# Mutating an antibody against 5-hydroxyisourate hydrolase

The starting design was an antibody Fv, a pair of heavy and light variable domains: VH: EVQLVESGAEVKKPGSSVKVSCKASGGSFLSSEISWVRQAPGQGLEWMGRIVPRANKIRYAQKFQGRVTITADESTSTAYMELSSLRSEDTAVYYCARRVYSFIFSGMDYWGQGTTVTVSS VL: QSALTQPASVSGSLGQSVTISCTGTSSDMTEDGPVSWYQQHPGKAPNLMIYDDNRAPGVSNRFSGSKSGNTASLTISGLQAEDEADYYCSSRNDNQLDVFGGGTKLTVL

Its target was 5-hydroxyisourate hydrolase from a teleost fish: MSASRLRQLKSQILPDNKLTAMAGSPSPLTTHVLNTAMGVPGSNMALSLYQQDPSTNTWNLITTGTTNDDGRCPGLIAKESFTSGVYKMHFETAQYWASLGETCFYPYVEIVFTINDPGQKYHIPLLLSRFSYSTYRGS

Computed backbone of the complex, before any changes:
């Protein structure tokens, strides 16, 4: 299934009053990569989203994607598939820096987090340099 | 404080090229995206392309692919747009516009004064 | 023509409200893609008014933006004479290209 077809399948029209109440992204889980060393979006970075199987502790792949020119990756997970549990977002940080002709201390970065209420919105950004990273929970 | 100053008006013959400059002062040129937007007389705004100078990342509108070249010079904080194979339909005001990247998406928050390019024989 | 469809003109009386629509295909106005709105007075460069649901610095709270599906809306309340201008919407499509609406002329009666 192509990325264009996936976006079609995820397209959904919320009532205007509900969209206003949900200002910003309608997706329940979002990310944003910022290259803090250069002050630009971390564009074209490969990433993957996983959910942990609580009985086996293995990671089940949910989505693979690439950040766009704004450093965002739309369509990480559909609202209907977003359940409580432990999730991991994996970022290919060394590949990203290599495309810019630089090295990165981190071959990859993983952010692991728990979702207790899948009815809420979560924003999990990556603030990245060649030798540090940070994240926080937004909404 | 942020200013975008464009080069002066140009009169060009069909088939030639034009190169418009956009010098930024104030704010950070390196952490900005510079877009080029044109407006023909009595018409709407038409996006031509953009550059992120620090990353040298460039995108062109499909209509102009092959005719437009956008560049930037970090040392002078200047962006350039060159349009080749000019036609009378390319008569327009050409704007440069800046977008500052942050966690909150911003639009094109600063605009140059516009450069009038007239293509006539 | 324009990737985003706007009405060619709208009008409203002083003190009233108007809403300007901006509609694209799912590829030209993506579900998660931000939308911005620009005001242009004759002979002047455009000015950023709204980016997504935020007002640009110095923009009156009479201006607000919203988006539902593939349609964004700019609402101007308490119309004033100075609001008479052309208004353009813009978005970044799924190919990472920026697109503009065709523009809407607002007349204040």
């Amino acid at each position: 299934m192509s990325a264009s077809r996936l976006r079609q399948l995820k397209s959904q029209i919320l009532p205007d009053n509900k969209l206003t109440a949900m200002a910003g992204s309608p997706s329940p889980l979002t990310t944003h990569v910022l290259n803090t060393a250069m002050g630009v979006p971390g564009s074209n970075m490969a990433l993957s989203l996983y959910q942990q199987d609580p009985s086996t502790n293995t990671w089940n792949l949910i989505t693979t994607g690439t950040t766009n020119d704004d450093g965002r990756c739309p369509g990480l997970i559909a609202k209907e598939s977003f359940t409580s549990g432990v999730y991991k977002m994996h970022f290919e940080t060394a590949q990203y820096w290599a495309s810019l002709g630089e090295t990165c201390f981190y071959p990859y970065v993983e952010i692991v987090f728990t979702i207790n209420d899948p009815g809420q919105k979560y924003h999990i950004p990556l603030l990245l340099s060649r030798f540090s990273y940070s994240t926080y929970r937004g909404s | 404080e942020v200013q975008l100053v464009e080069s002066g008006a140009e009169v060009k013959k069909p088939g030639s090229s034009v190169k418009v400059s956009c010098k930024a002062s104030g704010g950070s040129f390196l952490s900005s995206e510079i877009s080029w937007v044109r407006q023909a007389p009595g018409q709407g705004l038409e996006w031509m392309g953009r550059i992120v100078p620090r990353a040298n990342k460039i995108r062109y509108a499909q209509k102009f692919q092959g005719r437009v070249t956008i560049t930037a010079d970090e040392s002078t904080s200047t962006a350039y747009m060159e349009l080749s194979s000019l036609r009378s339909e390319d008569t327009a005001v050409y704007y440069c516009a800046r977008r500052v990247y942050s966690f909150i998406f911003s639009g094109m928050d600063y605009w140059g004064q516009g450069t009038t390019v007239t293509v006539s024989s | 023509q324009s990737a985003l469809t706007q009405p060619a003109s709208v009008s409203g009386s002083l003190g009233q409200s108007v809403t300007i629509s901006c509609t694209g295909t799912s590829s030209d106005m993506t579900e998660d893609g931000p939308v911005s709105w620009y005001q242009q007075h004759p002979g002047k460069a455009p000015n950023l008014m709204i980016y997504d649901d935020n007002r640009a610095p110095g923009v009156s709270n009479r201006f607000s933006g919203s988006k539902s599906g593939n349609t964004a809306s700019l609402t101007i309340s308490g119309l004033q004479a100075e609001d008479e201008a052309d208004y353009y919407c813009s978005s970044r499509n799924d190919n990472q290209l920026d697109v503009f609406g065709g523009g809407t002329k607002l007349t204040v009666l």

Every structure and outcome here was computed, and none was measured in an experiment. Antibody residues are labelled heavy or light, and numbering runs sequentially along each chain.

The antibody sat over an acidic loop of the target. Heavy Arg50, Lys57 and Arg59 formed salt bridges with target Asp69, light Gln96 hydrogen-bonded to that residue's backbone, and light Arg92 paired with target Asp70. Heavy Ser31, Arg54 and Tyr101 lined the target stretch from Met38 to Pro41. Heavy Phe103 rested on target Leu34, Pro125 and Leu127, and light Glu31 met target Pro26. Each design below was made from the best one so far, called the parent, and compared with it.

1. Heavy Y101V + light S26N was predicted to destabilize the complex greatly. In the parent, heavy Tyr101 in CDR-H3 lay against target Pro41, while light Ser26 only grazed target Gln8. The mutant could not be placed reliably on the target. Valine may have been too short to replace a ring against the proline, though the mutations were not tested separately.

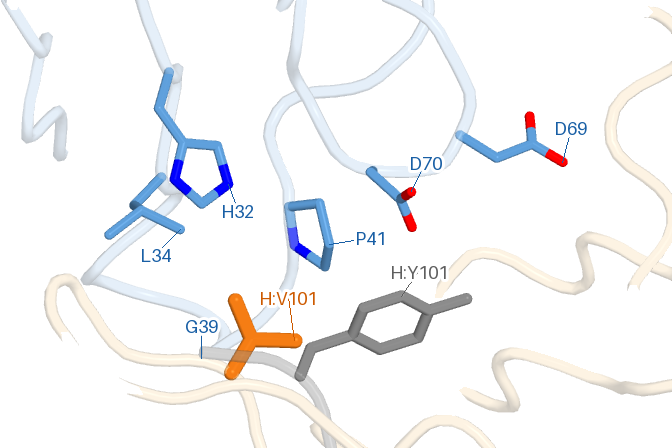
Heavy Y101V near target Pro41 and Asp70, with the old side chain gray, the new one orange and target residues blue. Here and below, any dashes link polar atoms that lie close in one sampled model; the text counts only contacts that most of the models share.

2. With light D53L + light Q96N, the prediction was a much less stable complex. Light Asp53 had no consistent target contact, but light Gln96 in CDR-L3 lay against target Asn68 and Asp69 and bonded to the latter's backbone. Asparagine carries the same amide on a chain one carbon shorter, so it may have fallen short. No dependable binding geometry emerged to check this.

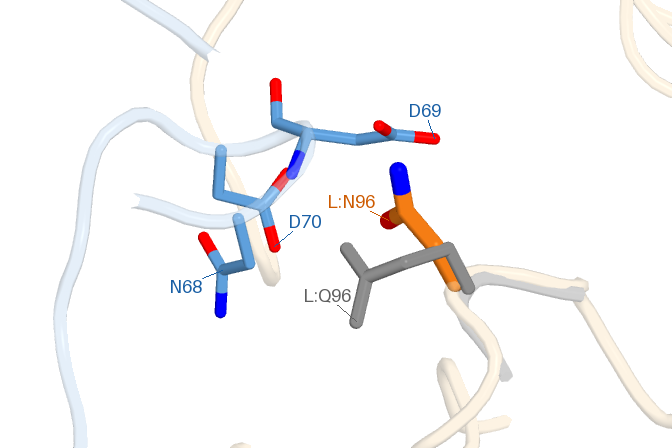
Light Q96N, overlaid on the parent's pose, beside target Asn68, Asp69 and Asp70.

3. Heavy R59K + light Q96H was predicted to be strongly destabilizing. Both original residues engaged target Asp69, and the mutant's placement was uncertain. Lysine keeps the positive charge but lacks arginine's broad hydrogen-bonding group, while histidine is stiffer than glutamine. Either could have spoiled the fit around the aspartate.

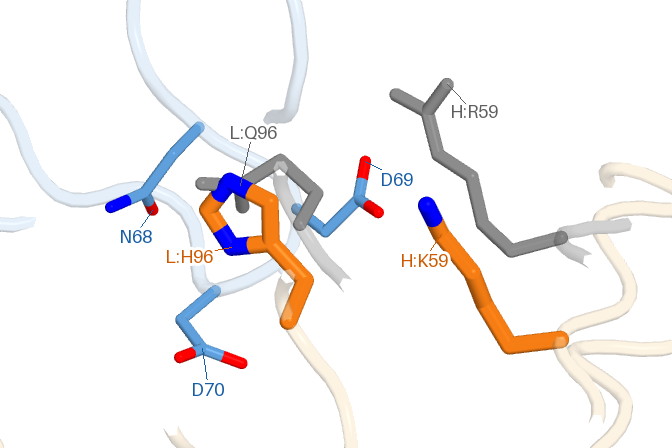
Light Q96H and heavy R59K around target Asn68, Asp69 and Asp70.

4. Heavy V52L + heavy I104F was predicted to stabilize the complex, and this design became the parent. Heavy Val52 in CDR-H2 had only brushed target Val40, whereas the longer leucine packed against it. Heavy position 104 made no consistent contact before or after. The antibody also shifted, and heavy Tyr101 gained a hydrogen bond to target Asp70. Better hydrophobic packing was a plausible cause, but neither mutation could be credited alone.

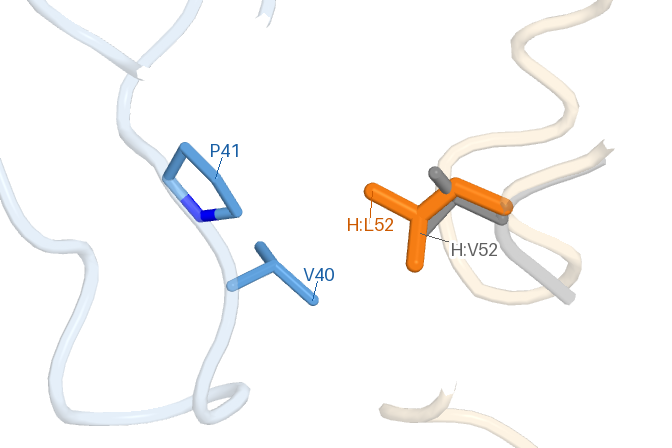
Heavy V52L beside target Val40 and Pro41.

5. Heavy S31A + heavy Y101F + heavy F103P left predicted stability about the same, so the parent was kept. Heavy Ala31 skimmed target Met38 to Val40, as serine had. Heavy Phe101 stayed on target Pro41 but, lacking a hydroxyl, lost the bond to target Asp70. Heavy Pro103 kept contact with target Leu34 and gave up Leu127. The lost contacts seemed dispensable, unless opposing effects cancelled.

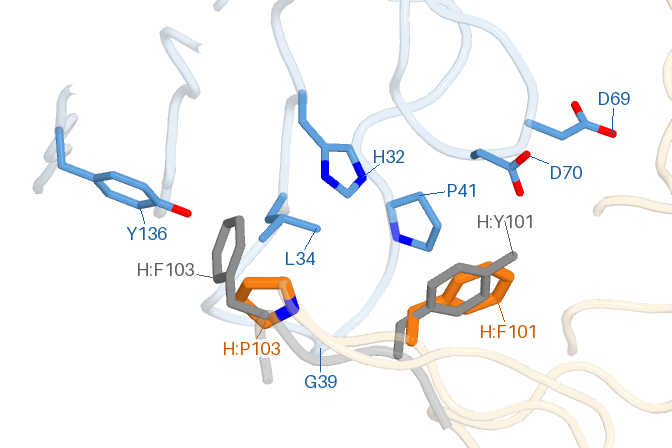
Heavy Y101F and heavy F103P with target Leu34, Pro41 and Asp70.

6. For light D32H + light Q96L, a large destabilization was predicted. Light Asp32 had sat loosely near target Ser27, Thr30 and Arg72, and light Gln96 had bonded to the backbone of target Asp69. The mutant found no convincing position. Leucine's side chain cannot make that bond, and this was another poor result for a design lacking the glutamine, although always with a second mutation present.

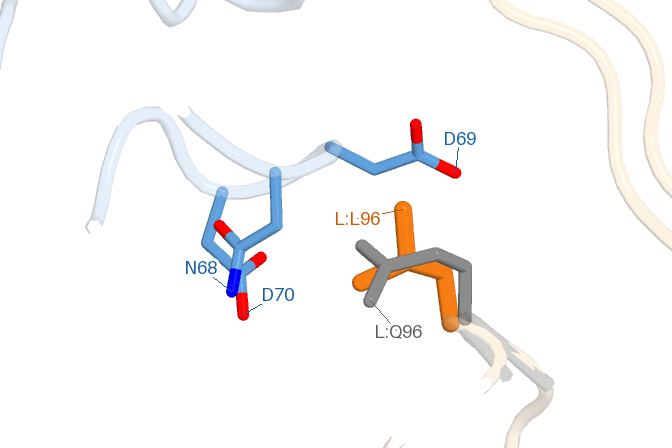
Light Q96L, overlaid on the parent's pose, near target Asn68, Asp69 and Asp70.

7. Heavy R54F + light E31N gave a more stable predicted complex, and both mutations were carried forward. Heavy Phe54 gave up arginine's hydrogen bond to the backbone of target Met38, but still covered target Met38 and Val40 and also reached Leu100. In CDR-L1, light Glu31 had lain along target Gly24 to Pro26. Asparagine, whose amide can donate hydrogen bonds, bonded to the backbone of target Ser25 and to Ser27. Elsewhere, heavy Leu30 met target Met38, and heavy Tyr101 lost its bond to target Asp70. The gain could have come from either mutation.

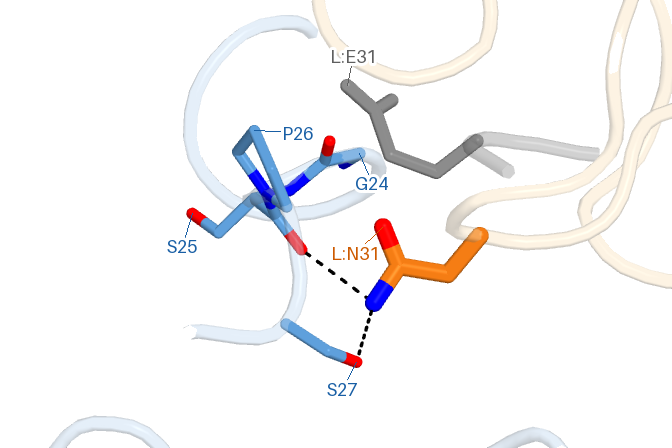
Light E31N alongside the target loop from Gly24 to Ser27.

8. Heavy F103W + light N31Q + light R92K was predicted to destabilize the complex severely. In the parent, heavy Phe103 touched target Leu127, light Asn31 bonded to target Ser25 and Ser27, and light Arg92 formed a salt bridge with target Asp70. Each mutation preserved chemical class while changing size or shape, which suggested that geometry mattered. Without a trustworthy model of the mutant complex, the cause remained open.

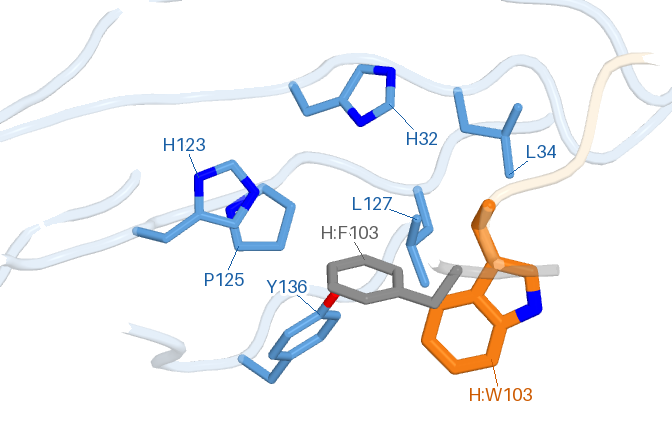
Heavy F103W among target Leu34, Pro125, Leu127 and Tyr136.

9. Heavy S31R + heavy L52K + light R92S sharply lowered predicted stability. Heavy Ser31 and Leu52 had faced the largely nonpolar target stretch from Met38 to Val40, probably a poor setting for long, charged side chains. Light Ser92 also lacked the charge that had paired with target Asp70. The new contacts could not be determined reliably.

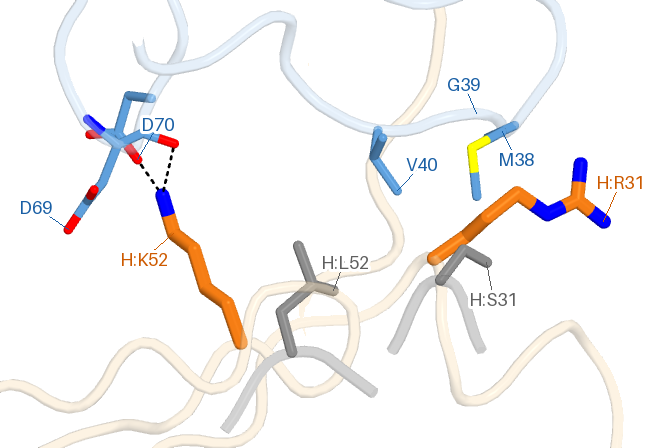
Heavy S31R and heavy L52K near target Met38, Gly39, Val40 and Asp69.

10. Heavy F54R + heavy A55L + heavy F103P was predicted to stabilize the complex and became the new parent. The restored heavy Arg54 regained its bond to the backbone of target Met38 and let go of target Leu100. Heavy Leu55 reached target Val40, where alanine had made no lasting contact. Heavy Pro103 sat on target Leu34 in place of Leu127. Heavy Ser31 also bonded to the target Met38 backbone and packed against Gly39, while heavy Leu30 lost its contact. Nonpolar packing combined with backbone bonds appeared to suit this stretch, though no mutation was isolated.

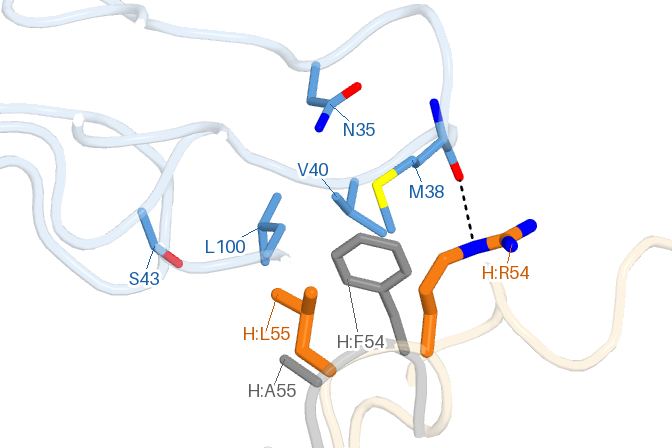
Heavy F54R and heavy A55L with target Met38, Val40 and Leu100.

11. Heavy L52R + light P34D + light D94Q produced a large predicted destabilization. Heavy Arg52 left target Val40 to bond with the backbone of target Asp69 and form a salt bridge with Asp70. Light Asp34 lost proline's contact with target Arg72, and light position 94 stayed out of contact. Heavy Ser31 also lost its backbone bond, and heavy Arg54 came off target Val40. The new polar contacts apparently did not repay these losses.

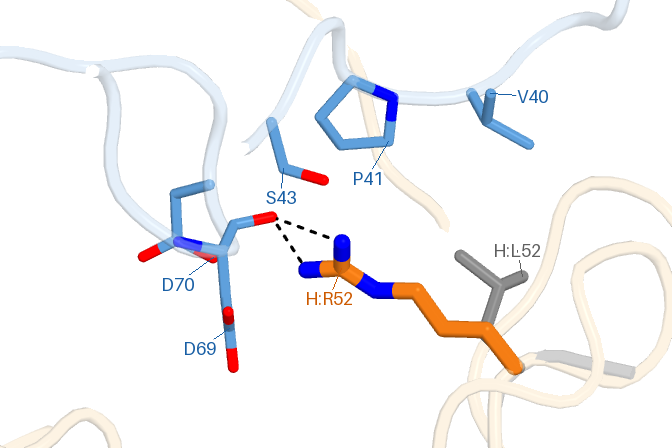
Heavy L52R with target Val40, Asp69 and Asp70.

12. Heavy Y101F + light N31E was predicted to destabilize the complex. Heavy Phe101 still rested on target Pro41. Light Glu31 stayed against target Ser25 and bonded to Ser27, but lost the bond to the Ser25 backbone, while heavy Leu55 picked up target Met38. Since heavy Y101F had been part of the neutral design 5, the lost amide was the likelier cause, though this was not proven.

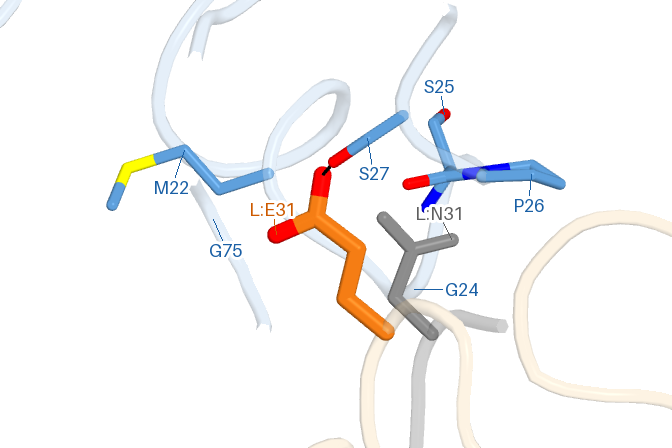
Light N31E beside target Ser25, Pro26 and Ser27.

13. With heavy R50E + heavy Y101W + heavy P103V, predicted stability fell steeply. Heavy Arg50 had paired with target Asp69, so glutamate would probably have been repelled there. Heavy Tyr101 and Pro103 had covered target Pro41 and Leu34, and the bulkier tryptophan may have added crowding. The mutant's position was too uncertain to tell.

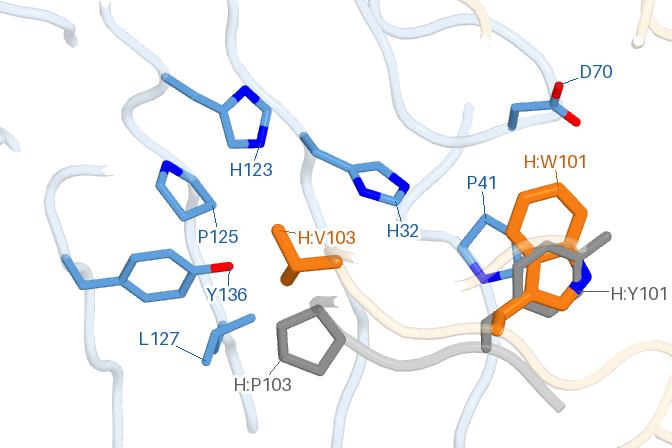
Heavy Y101W and heavy P103V near target Pro41, Leu127 and Tyr136.

14. Heavy R50E + light Y51L was predicted to destabilize the complex greatly, and no reliable arrangement emerged. Light Tyr51, a framework residue, had only grazed target Arg72. The charge reversal facing target Asp69, shared with design 13, was therefore the stronger suspect.

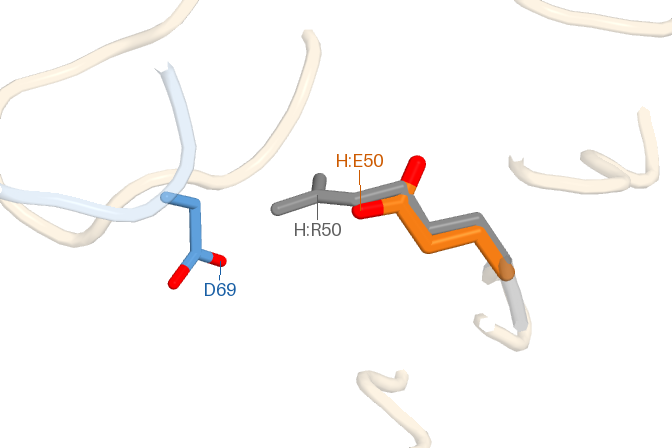
Heavy R50E, overlaid on the parent's pose, next to target Asp69.

15. Heavy R59Q + light P34A made the predicted complex far less stable. Neutral glutamine could not reproduce the salt bridge from heavy Arg59 to target Asp69, and alanine offered less surface than light Pro34 had presented to target Arg72. Both losses were plausible causes, but the mutant could not be positioned with confidence.

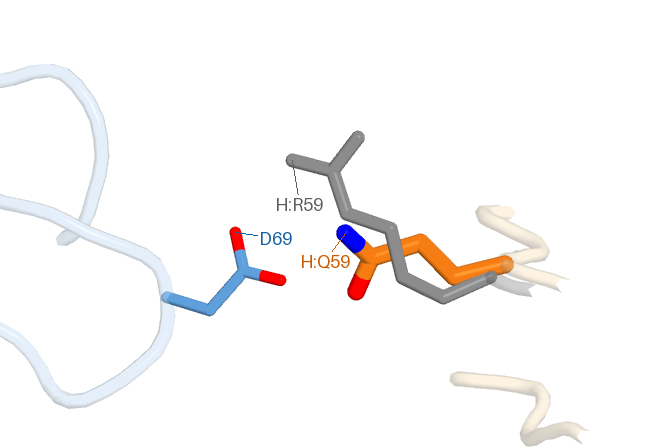
Heavy R59Q, overlaid on the parent's pose, next to target Asp69.

16. Heavy S31P + heavy P103V was predicted to be destabilizing. Heavy Val103 widened its contact from target Leu34 to include Leu127 and Tyr136. Heavy Pro31, however, lost serine's bond to the target Met38 backbone and only brushed Met38 and Gly39. That loss in CDR-H1 may have outweighed the extra packing.

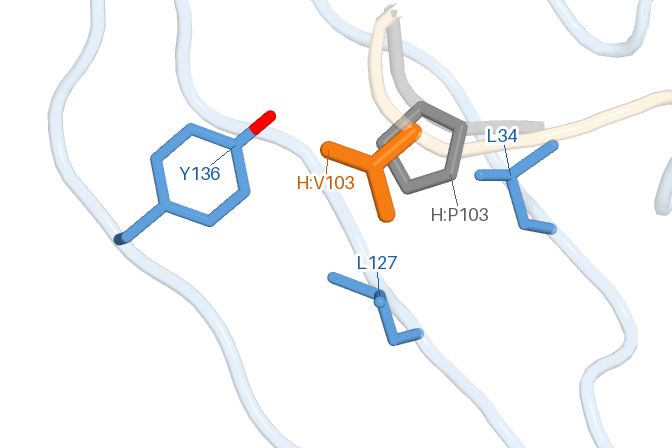
Heavy P103V with target Leu34, Leu127 and Tyr136.

17. Light Y51F + light D94T was predicted to destabilize the complex. Light Phe51 lost tyrosine's faint contact with target Arg72, and light position 94 had no regular contact in either design. These small differences did not explain the result.

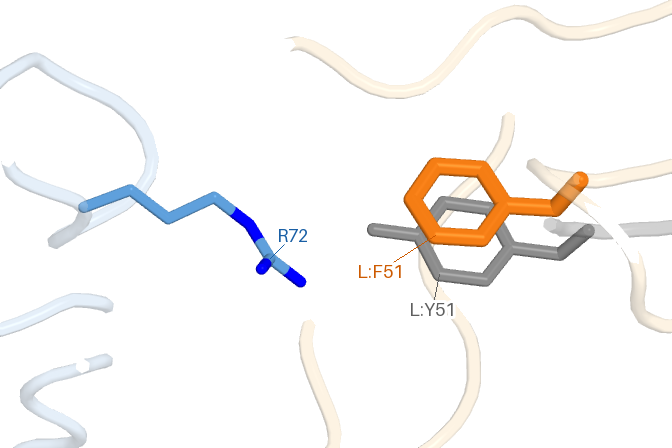
Light Y51F near target Arg72.

The best design overall was design 10: VH: EVQLVESGAEVKKPGSSVKVSCKASGGSFLSSEISWVRQAPGQGLEWMGRILPRLNKIRYAQKFQGRVTITADESTSTAYMELSSLRSEDTAVYYCARRVYSPFFSGMDYWGQGTTVTVSS VL: QSALTQPASVSGSLGQSVTISCTGTSSDMTNDGPVSWYQQHPGKAPNLMIYDDNRAPGVSNRFSGSKSGNTASLTISGLQAEDEADYYCSSRNDNQLDVFGGGTKLTVL

It differed from the start by heavy V52L + heavy A55L + heavy F103P + heavy I104F + light E31N. Its complex was predicted to be far more stable than the starting one, and its interface was modelled with confidence. In that model, heavy Phe104 lay against target Tyr136, heavy Lys57 also bonded to target Ser43, and light Asp32 bonded to target Ser27.

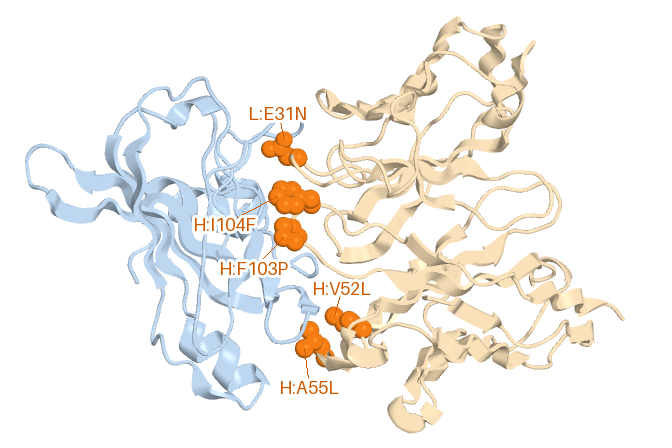
The whole final complex, with the target pale blue, the antibody pale orange and side chains that differ from the start as orange spheres.

Against this target, the predictions favored positive charge around the acidic loop: heavy Arg50, Lys57 and Arg59 at target Asp69, and light Arg92 at target Asp70, with light Gln96 reaching the loop's backbone. Next to it, they favored leucines at heavy 52 and 55 against target Val40, an aromatic ring the size of tyrosine at heavy 101 against target Pro41, and hydrogen bonds from heavy Ser31 and Arg54 to the target Met38 backbone. A short amide at light 31 appeared to suit the target loop at Ser25, and a compact proline at heavy 103 was enough at target Leu34.

The predictions disfavored designs that reversed or removed the charges facing the acidic loop, put a charge at heavy 52, or replaced light Gln96 or light Pro34. Even arginine-to-lysine swaps at heavy 59 and light 92 appeared only in designs that fared much worse. Because mutations always came in groups, these preferences are inferences from the pattern across designs.